Interviewer: How does a small helical protein grip a surface where greasy leucines lie among charged side chains? That is the problem posed by ArsR1, an arsenic resistance transcriptional regulator from Thermaceae.

The target sequence: MNEALAVLRLKALADPARLRLVKILAELPDEHTVCDPRCGDVYGVCFCHLEESLGLSAPTVSHHLKVLREAGLIEVVRVGKWSYYRLNPAGLEGLLSTLGELRSTHRATALRKAR

The starting minibinder, 94 residues long: SLMRVLAAALVFILRVAVAIDDAEERMVYFEMADYILEILANSPSEALRPYLEEAARIAERGMERFSDSERPFHRFQRLKGKARRVLRLIEEQQ

The predicted pose of the binder on its target:
Amino acid sequence: MNEALAVLRLKALADPARLRLVKILAELPDEHTVCDPRCGDVYGVCFCHLEESLGLSAPTVSHHLKVLREAGLIEVVRVGKWSYYRLNPAGLEGLLSTLGELRSTHRATALRKAR
Amino acid sequence: SLMRVLAAALVFILRVAVAIDDAEERMVYFEMADYILEILANSPSEALRPYLEEAARIAERGMERFSDSERPFHRFQRLKGKARRVLRLIEEQQ
Repeated sequence: MNEALAVLRLKALADPARLRLVKILAELPDEHTVCDPRCGDVYGVCFCHLEESLGLSAPTVSHHLKVLREAGLIEVVRVGKWSYYRLNPAGLEGLLSTLGELRSTHRATALRKAR
Repeated sequence: SLMRVLAAALVFILRVAVAIDDAEERMVYFEMADYILEILANSPSEALRPYLEEAARIAERGMERFSDSERPFHRFQRLKGKARRVLRLIEEQQ
């Protein structure tokens, strides 16, 4: 079950545009990251900046964001008519945790058998 | 870095794939390895070289282990080819 989710997430990252989107959102560029002015909570990066950064059409960028969102790697925050995008910390951390578990003692028996 | 972590995971995933007897379980590891190699191909760097060289060696061991089993043999062959493709991309950056 965790492996199936890891495959989905790795597939979502296995595209240069989507990998670049994730890198932009991980950096949270100050000029383009919008926060709630009352509490400072991060809303995210607006669609227009992501479109400019990739140099791709709006439908293409929207498709890539949908793939990342369906993999649980990003989330959207809607404030009025505007949409903001940010990483889902649980998504990437969950992927890295699953990959780390593959190195654990649970799989060590399989490696000994292969020797 | 994320790329180094993925490269280390690739090596381990391939070692497990060589060892697994169950075809359905092994297929999950083939899929993970395949996607990791695509990610690394999109961000190649010299730091990845030793992992990719080891991955190619392990894939070759998988081909040897499954020399009588058409599907896993060709899966390991494809993964070896993908690892070598990333090595070529790294060399082209030099």

Designer: It must cover the hydrocarbon without stranding the charges. Every structure and outcome here is computed, not measured.

Interviewer: Take the binder substitutions F12->D/I39->M. F12 rests on target R103, and I39 on target L10, L13, A14 and L19.

Designer: This design is a poorer predicted binder than the start, our template, and has no reliable docking position. Adding a charge or losing isoleucine's branched shape could be responsible.

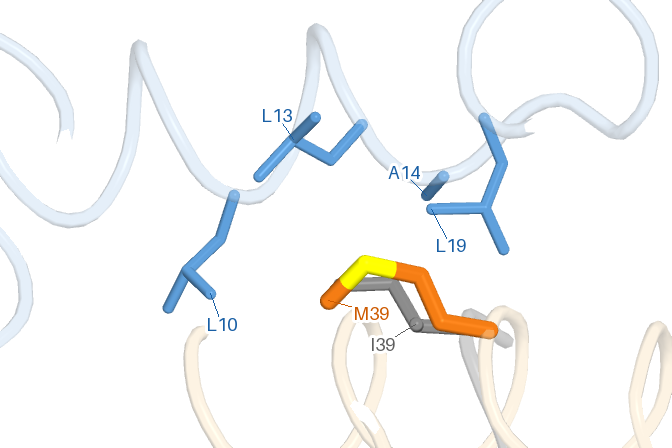
I39->M near target L10, L13, A14 and L19, with the old side chain gray, the new one orange and target residues blue. Dashes in these pictures mark polar contacts in a single prediction; the text follows the consensus of the predictions, so the two can differ.

Interviewer: What about L6->N/D21->G/E31->V? L6 grazes target L10 and L99, D21 has no lasting partner, and E31 meets target V7.

Designer: Computed binding goes down, and the model cannot place the binder with confidence. Polar asparagine may sit badly beside leucines, though it is not tested alone.

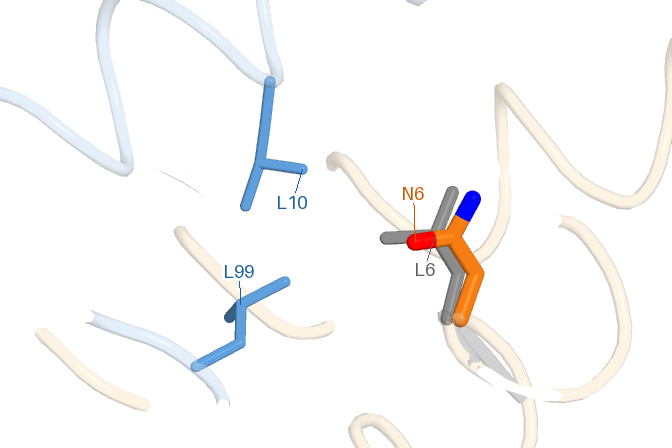
L6->N overlaid on the template's pose, near target L10 and L99.

Interviewer: And A19->S/I39->L? Binder A19 makes no regular contact, while I39 occupies the hydrophobic patch around target L13.

Designer: It underperforms in silico, with an uncertain pose. Leucine is as greasy as isoleucine but branches differently, so shape may matter here.

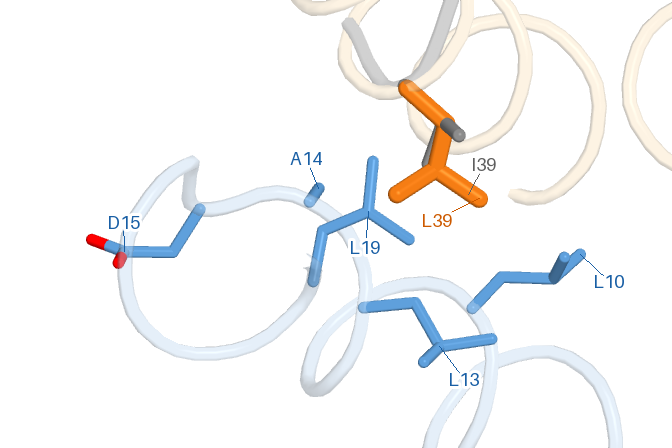
I39->L overlaid on the template's pose, near target L10, L13, A14, D15 and L19.

Interviewer: In the first helix, M3->I/I13->Y changes residues lying against target L19 and L102, respectively.

Designer: The pair is expected to reduce affinity. No dependable complex emerges; perhaps tyrosine is too bulky beside that leucine.

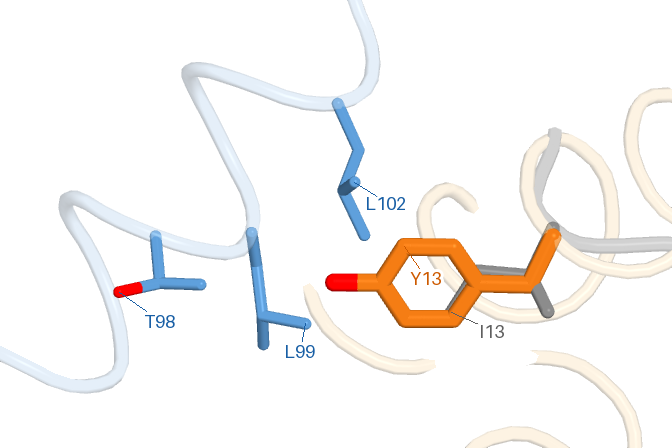
I13->Y overlaid on the template's pose, near target T98, L99 and L102.

Interviewer: How does A19->G/E31->L fare? Of the two, only E31 has a steady partner, target V7.

Designer: It is less likely to bind, by the model, and its placement is unresolved. Glycine could loosen the first helix, but the leucine may also contribute.

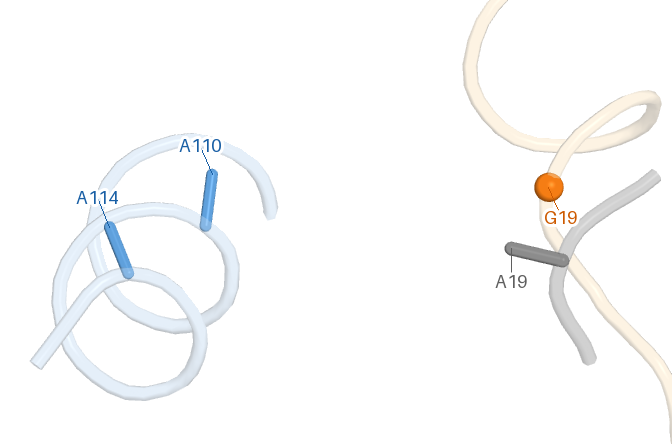
A19->G with target A110 and A114.

Interviewer: Consider Y35->R/I39->N. Y35 spans target V7, L10 and K11, next to the patch under I39.

Designer: Computed binding falls, with no trustworthy pose. Both replacements probably cover hydrocarbon poorly, and arginine could repel target K11.

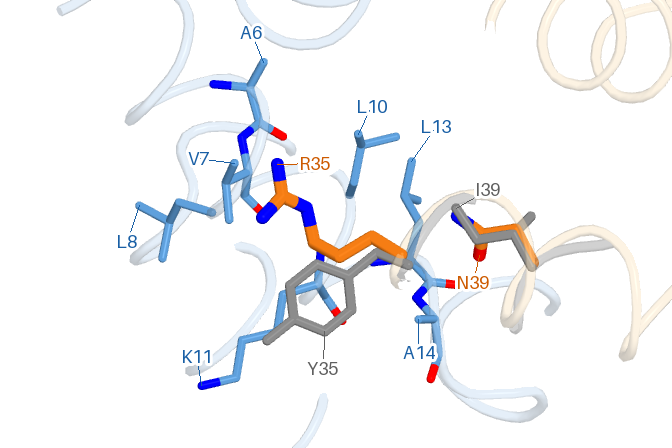
Y35->R/I39->N overlaid on the template's pose, near target A6, V7, L8, L10, K11, L13 and A14.

Interviewer: And Y29->F/N42->S? Y29 touches target L102 and hydrogen-bonds to target R107; N42 leans on target P16.

Designer: This is a poorer predicted binder that finds no clear position. Phenylalanine lacks the hydrogen-bonding hydroxyl and serine has less reach, so either could matter.

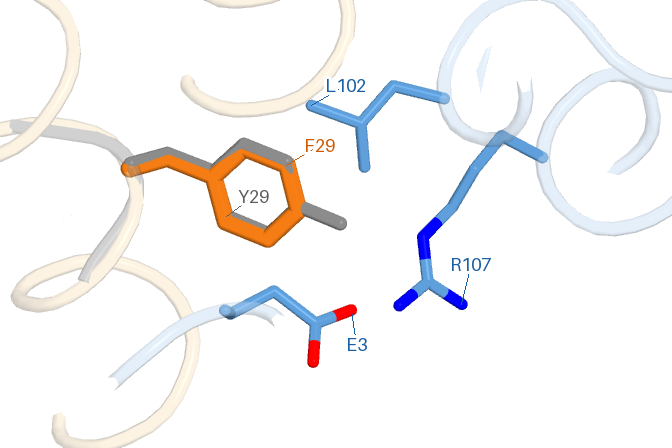
Y29->F overlaid on the template's pose, near target E3, L102 and R107.

Interviewer: What of F12->T/R15->Q? F12 lies against target R103, and R15 has no consistent partner.

Designer: It outperforms in silico and becomes the template. T12 still meets R103, and Q15 has no steady contact. Binder V16 gains target H106, while binder M32 loses target L102. Removing a positive charge near the target's arginines may help, as may the smaller threonine.

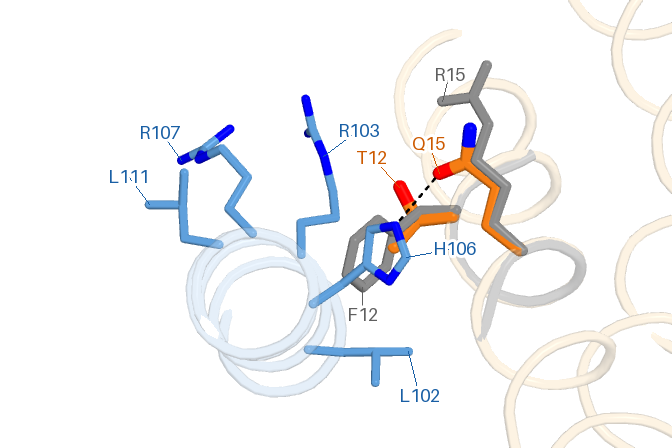
F12->T/R15->Q with target L102, R103, H106, R107 and L111.

Interviewer: Then A19->L/Y35->N/A56->V. A19 now brushes target K113, Y35 covers target V7, L10 and K11, and A56 makes no contact.

Designer: Predicted affinity drops. N35 keeps L10 and K11 but loses V7, and the other two positions show no change in contacts. That suggests the ring's breadth is useful.

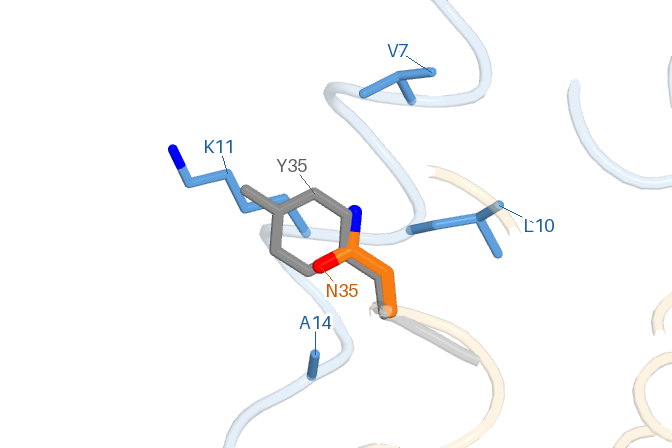
Y35->N with target V7, L10, K11 and A14.

Interviewer: How about V16->N/S43->A/D68->E? V16 sits on target H106, S43 skims target L19 and K23, and loop residue D68 has no partner.

Designer: This is a far better predicted binder, and all three carry forward. Yet N16 has no steady contact in this model, A43 still only skims, and E68 adds none. The contacts do not explain the gain.

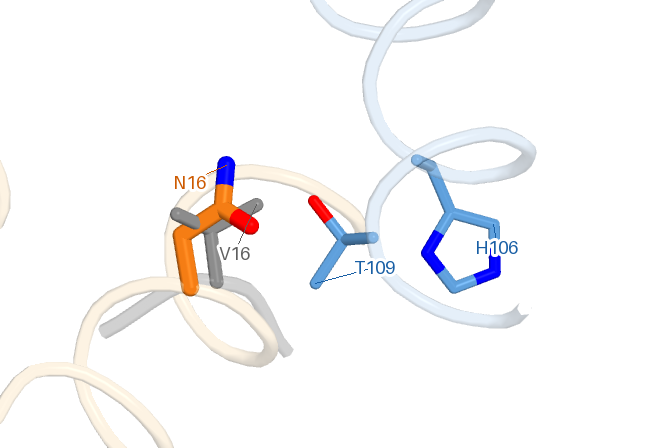
V16->N with target H106 and T109.

Interviewer: Next comes V28->L/N42->E. V28 lightly touches target E3 and V7, and N42 rests on target P16.

Designer: Computed binding goes down sharply. L28 remains marginal and E42 adds target L19, but binder E25 now lies close to target E3. Repulsion there, or between E42 and nearby target D15, might outweigh the extra packing.

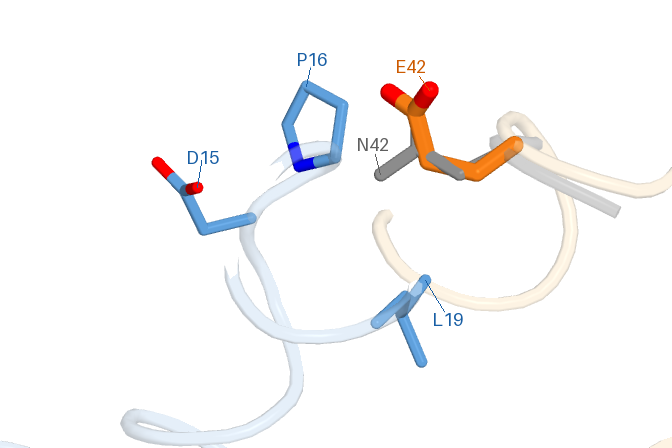
N42->E with target D15, P16 and L19.

Interviewer: And Y29->A/I39->F? In this template Y29 meets target L102 and hydrogen-bonds to target E3, while I39 holds its usual patch.

Designer: The design is much less likely to bind, by the model, and no convincing pose remains. Alanine plausibly leaves a gap, while phenylalanine may crowd the patch.

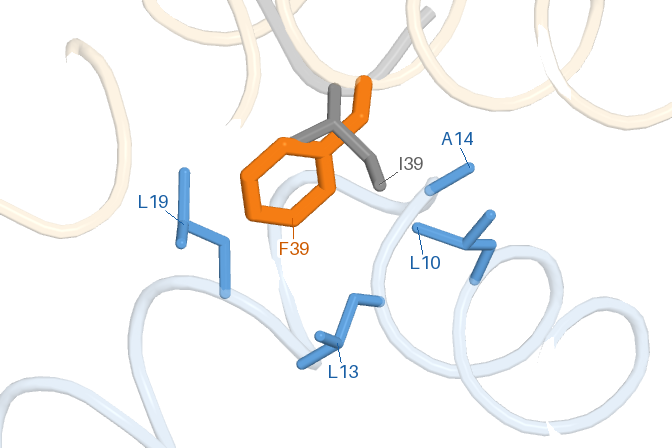
I39->F with target L10, L13, A14 and L19.

Interviewer: What happens with M3->E/V28->T? M3 lies on target L19, and V28 just reaches target E3 and V7.

Designer: It is expected to enhance affinity, and becomes the template. Binder E3 trades the L19 contact for a salt bridge with target K23. T28 stays peripheral, and binder Q15 gives up a contact with target H106. The charge pair is the likeliest reason, although it is not isolated.

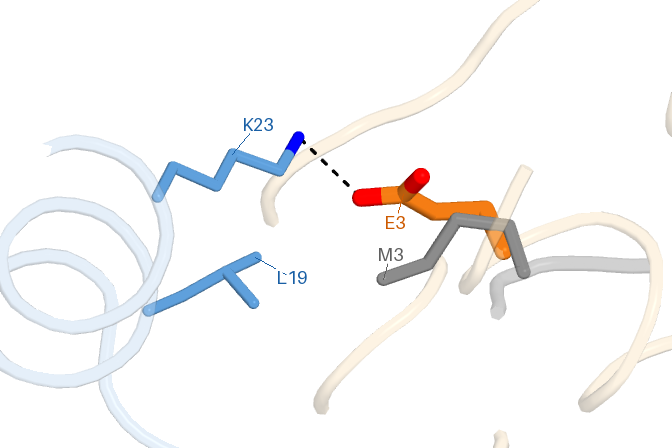
M3->E with target L19 and K23.

Interviewer: Take E38->Q/K80->A. E38 touches target A14; K80, on the fourth helix, has no partner.

Designer: Computed binding is about the same, so the template stays. Q38 still touches A14, which suggests this contact needs no charge.

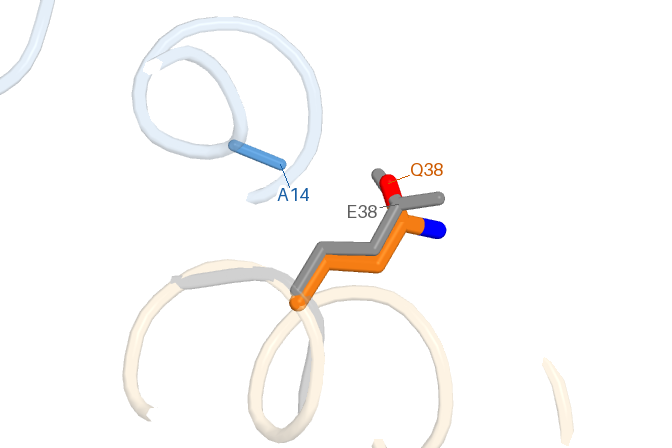
E38->Q with target A14.

Interviewer: And E31->Y/Y35->K? E31 meets target V7, and Y35 stretches across target V7, L10, K11 and A14.

Designer: It underperforms in silico by a wide margin. Y31 has no lasting contact, and K35 keeps only L10 and K11. Binder T28 and M32 pick up target E3 and V7, respectively, apparently too little to compensate. Lysine beside target K11 may also be repelled.

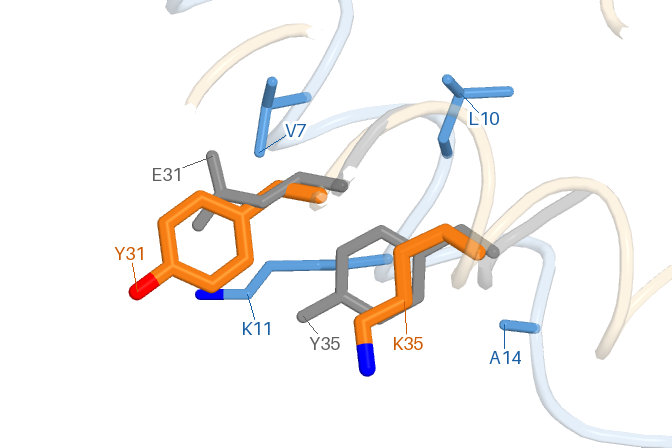
E31->Y/Y35->K with target V7, L10, K11 and A14.

Interviewer: What about Y29->F/E31->D/I39->V? Y29 now lies against target L102 and H106, hydrogen-bonding to the histidine. E31 meets target V7, and I39 the patch that includes target L10.

Designer: Conservative as they look, these give a poorer predicted binder. D31 keeps V7, but F29 loses H106 and V39 loses L10. The missing hydroxyl and shorter branch may each cost something.

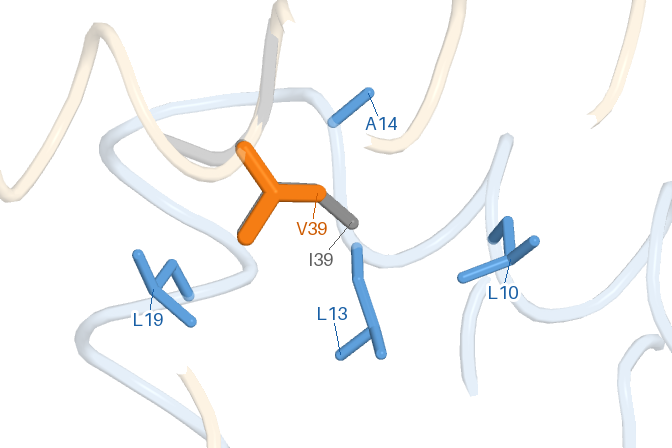
I39->V with target L10, L13, A14 and L19.

Interviewer: Consider E31->R/A43->E. E31 rests on target V7, and A43 grazes target L19 and K23.

Designer: The pair is expected to reduce affinity. E43 packs against L19 and forms a salt bridge with K23, and binder M32 gains target E3 and V7, but R31 hardly reaches V7. Perhaps that loss dominates, or K23, already paired in the template, gains little from another acid.

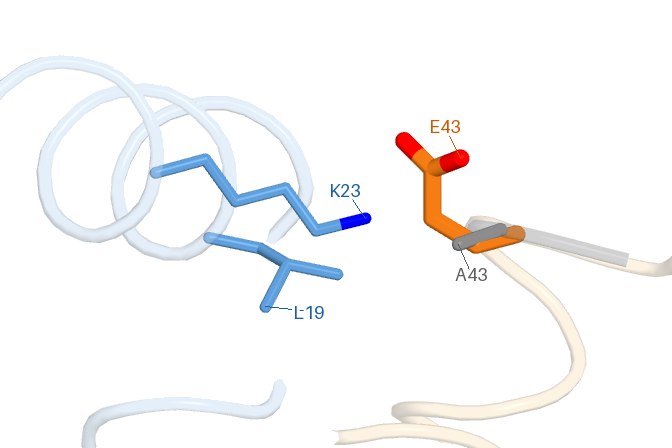
A43->E with target L19 and K23.

Interviewer: And E3->L/N16->A/I36->A? Binder E3 pairs with target K23, N16 now touches target H106, and I36 sits on target L10.

Designer: Computed binding goes down. A16 keeps H106, but L3 only brushes K23 and A36 loses L10. Binder L2 gains target L92 and L96, which seemingly cannot replace the salt bridge and the lost packing.

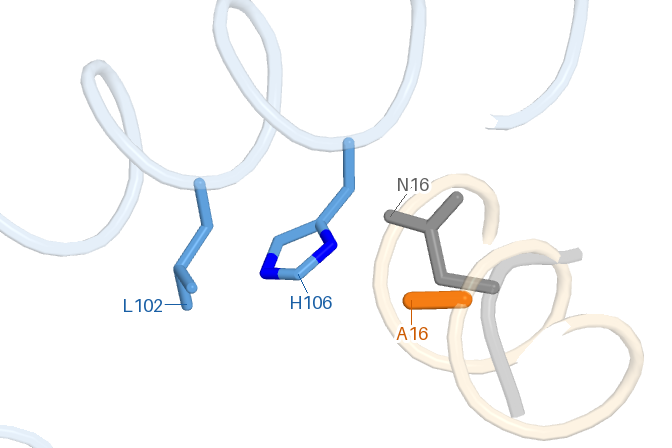
N16->A with target L102 and H106.

Interviewer: Which design comes out best?

Designer: The template carrying M3->E/F12->T/R15->Q/V16->N/V28->T/S43->A/D68->E. It is a far better predicted binder than the start, with a confidently modelled interface.

Its sequence: SLERVLAAALVTILQNAVAIDDAEERMTYFEMADYILEILANAPSEALRPYLEEAARIAERGMERFSESERPFHRFQRLKGKARRVLRLIEEQQ

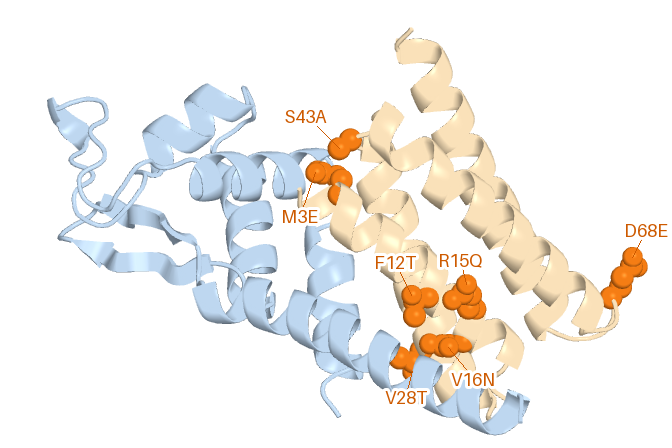
The final complex, with the target pale blue, the binder pale orange and side chains that differ from the start as orange spheres.

Interviewer: So what does this target want from a binder?

Designer: The predictions favor a hydrophobic second helix, with M32, Y35, I36 and I39 gathered around target L10. Position 39 appears to need isoleucine's shape, and position 35 a broad ring. Y29 offers packing on target L102 and a hydrogen bond to target H106. E31 and N42 flank the core at target V7 and P16, while position 38 accepts glutamate or glutamine.

On the first helix, V5 and A9 meet target L96 and L99. The model favors an acid at binder position 3 facing target K23, and modest polar residues at 12 and 16 against target R103 and H106.

It disfavors designs that reshape I39, shrink I36, replace either interface tyrosine or E31, or bring like charges together. Since substitutions always come in groups, each of these preferences remains an inference.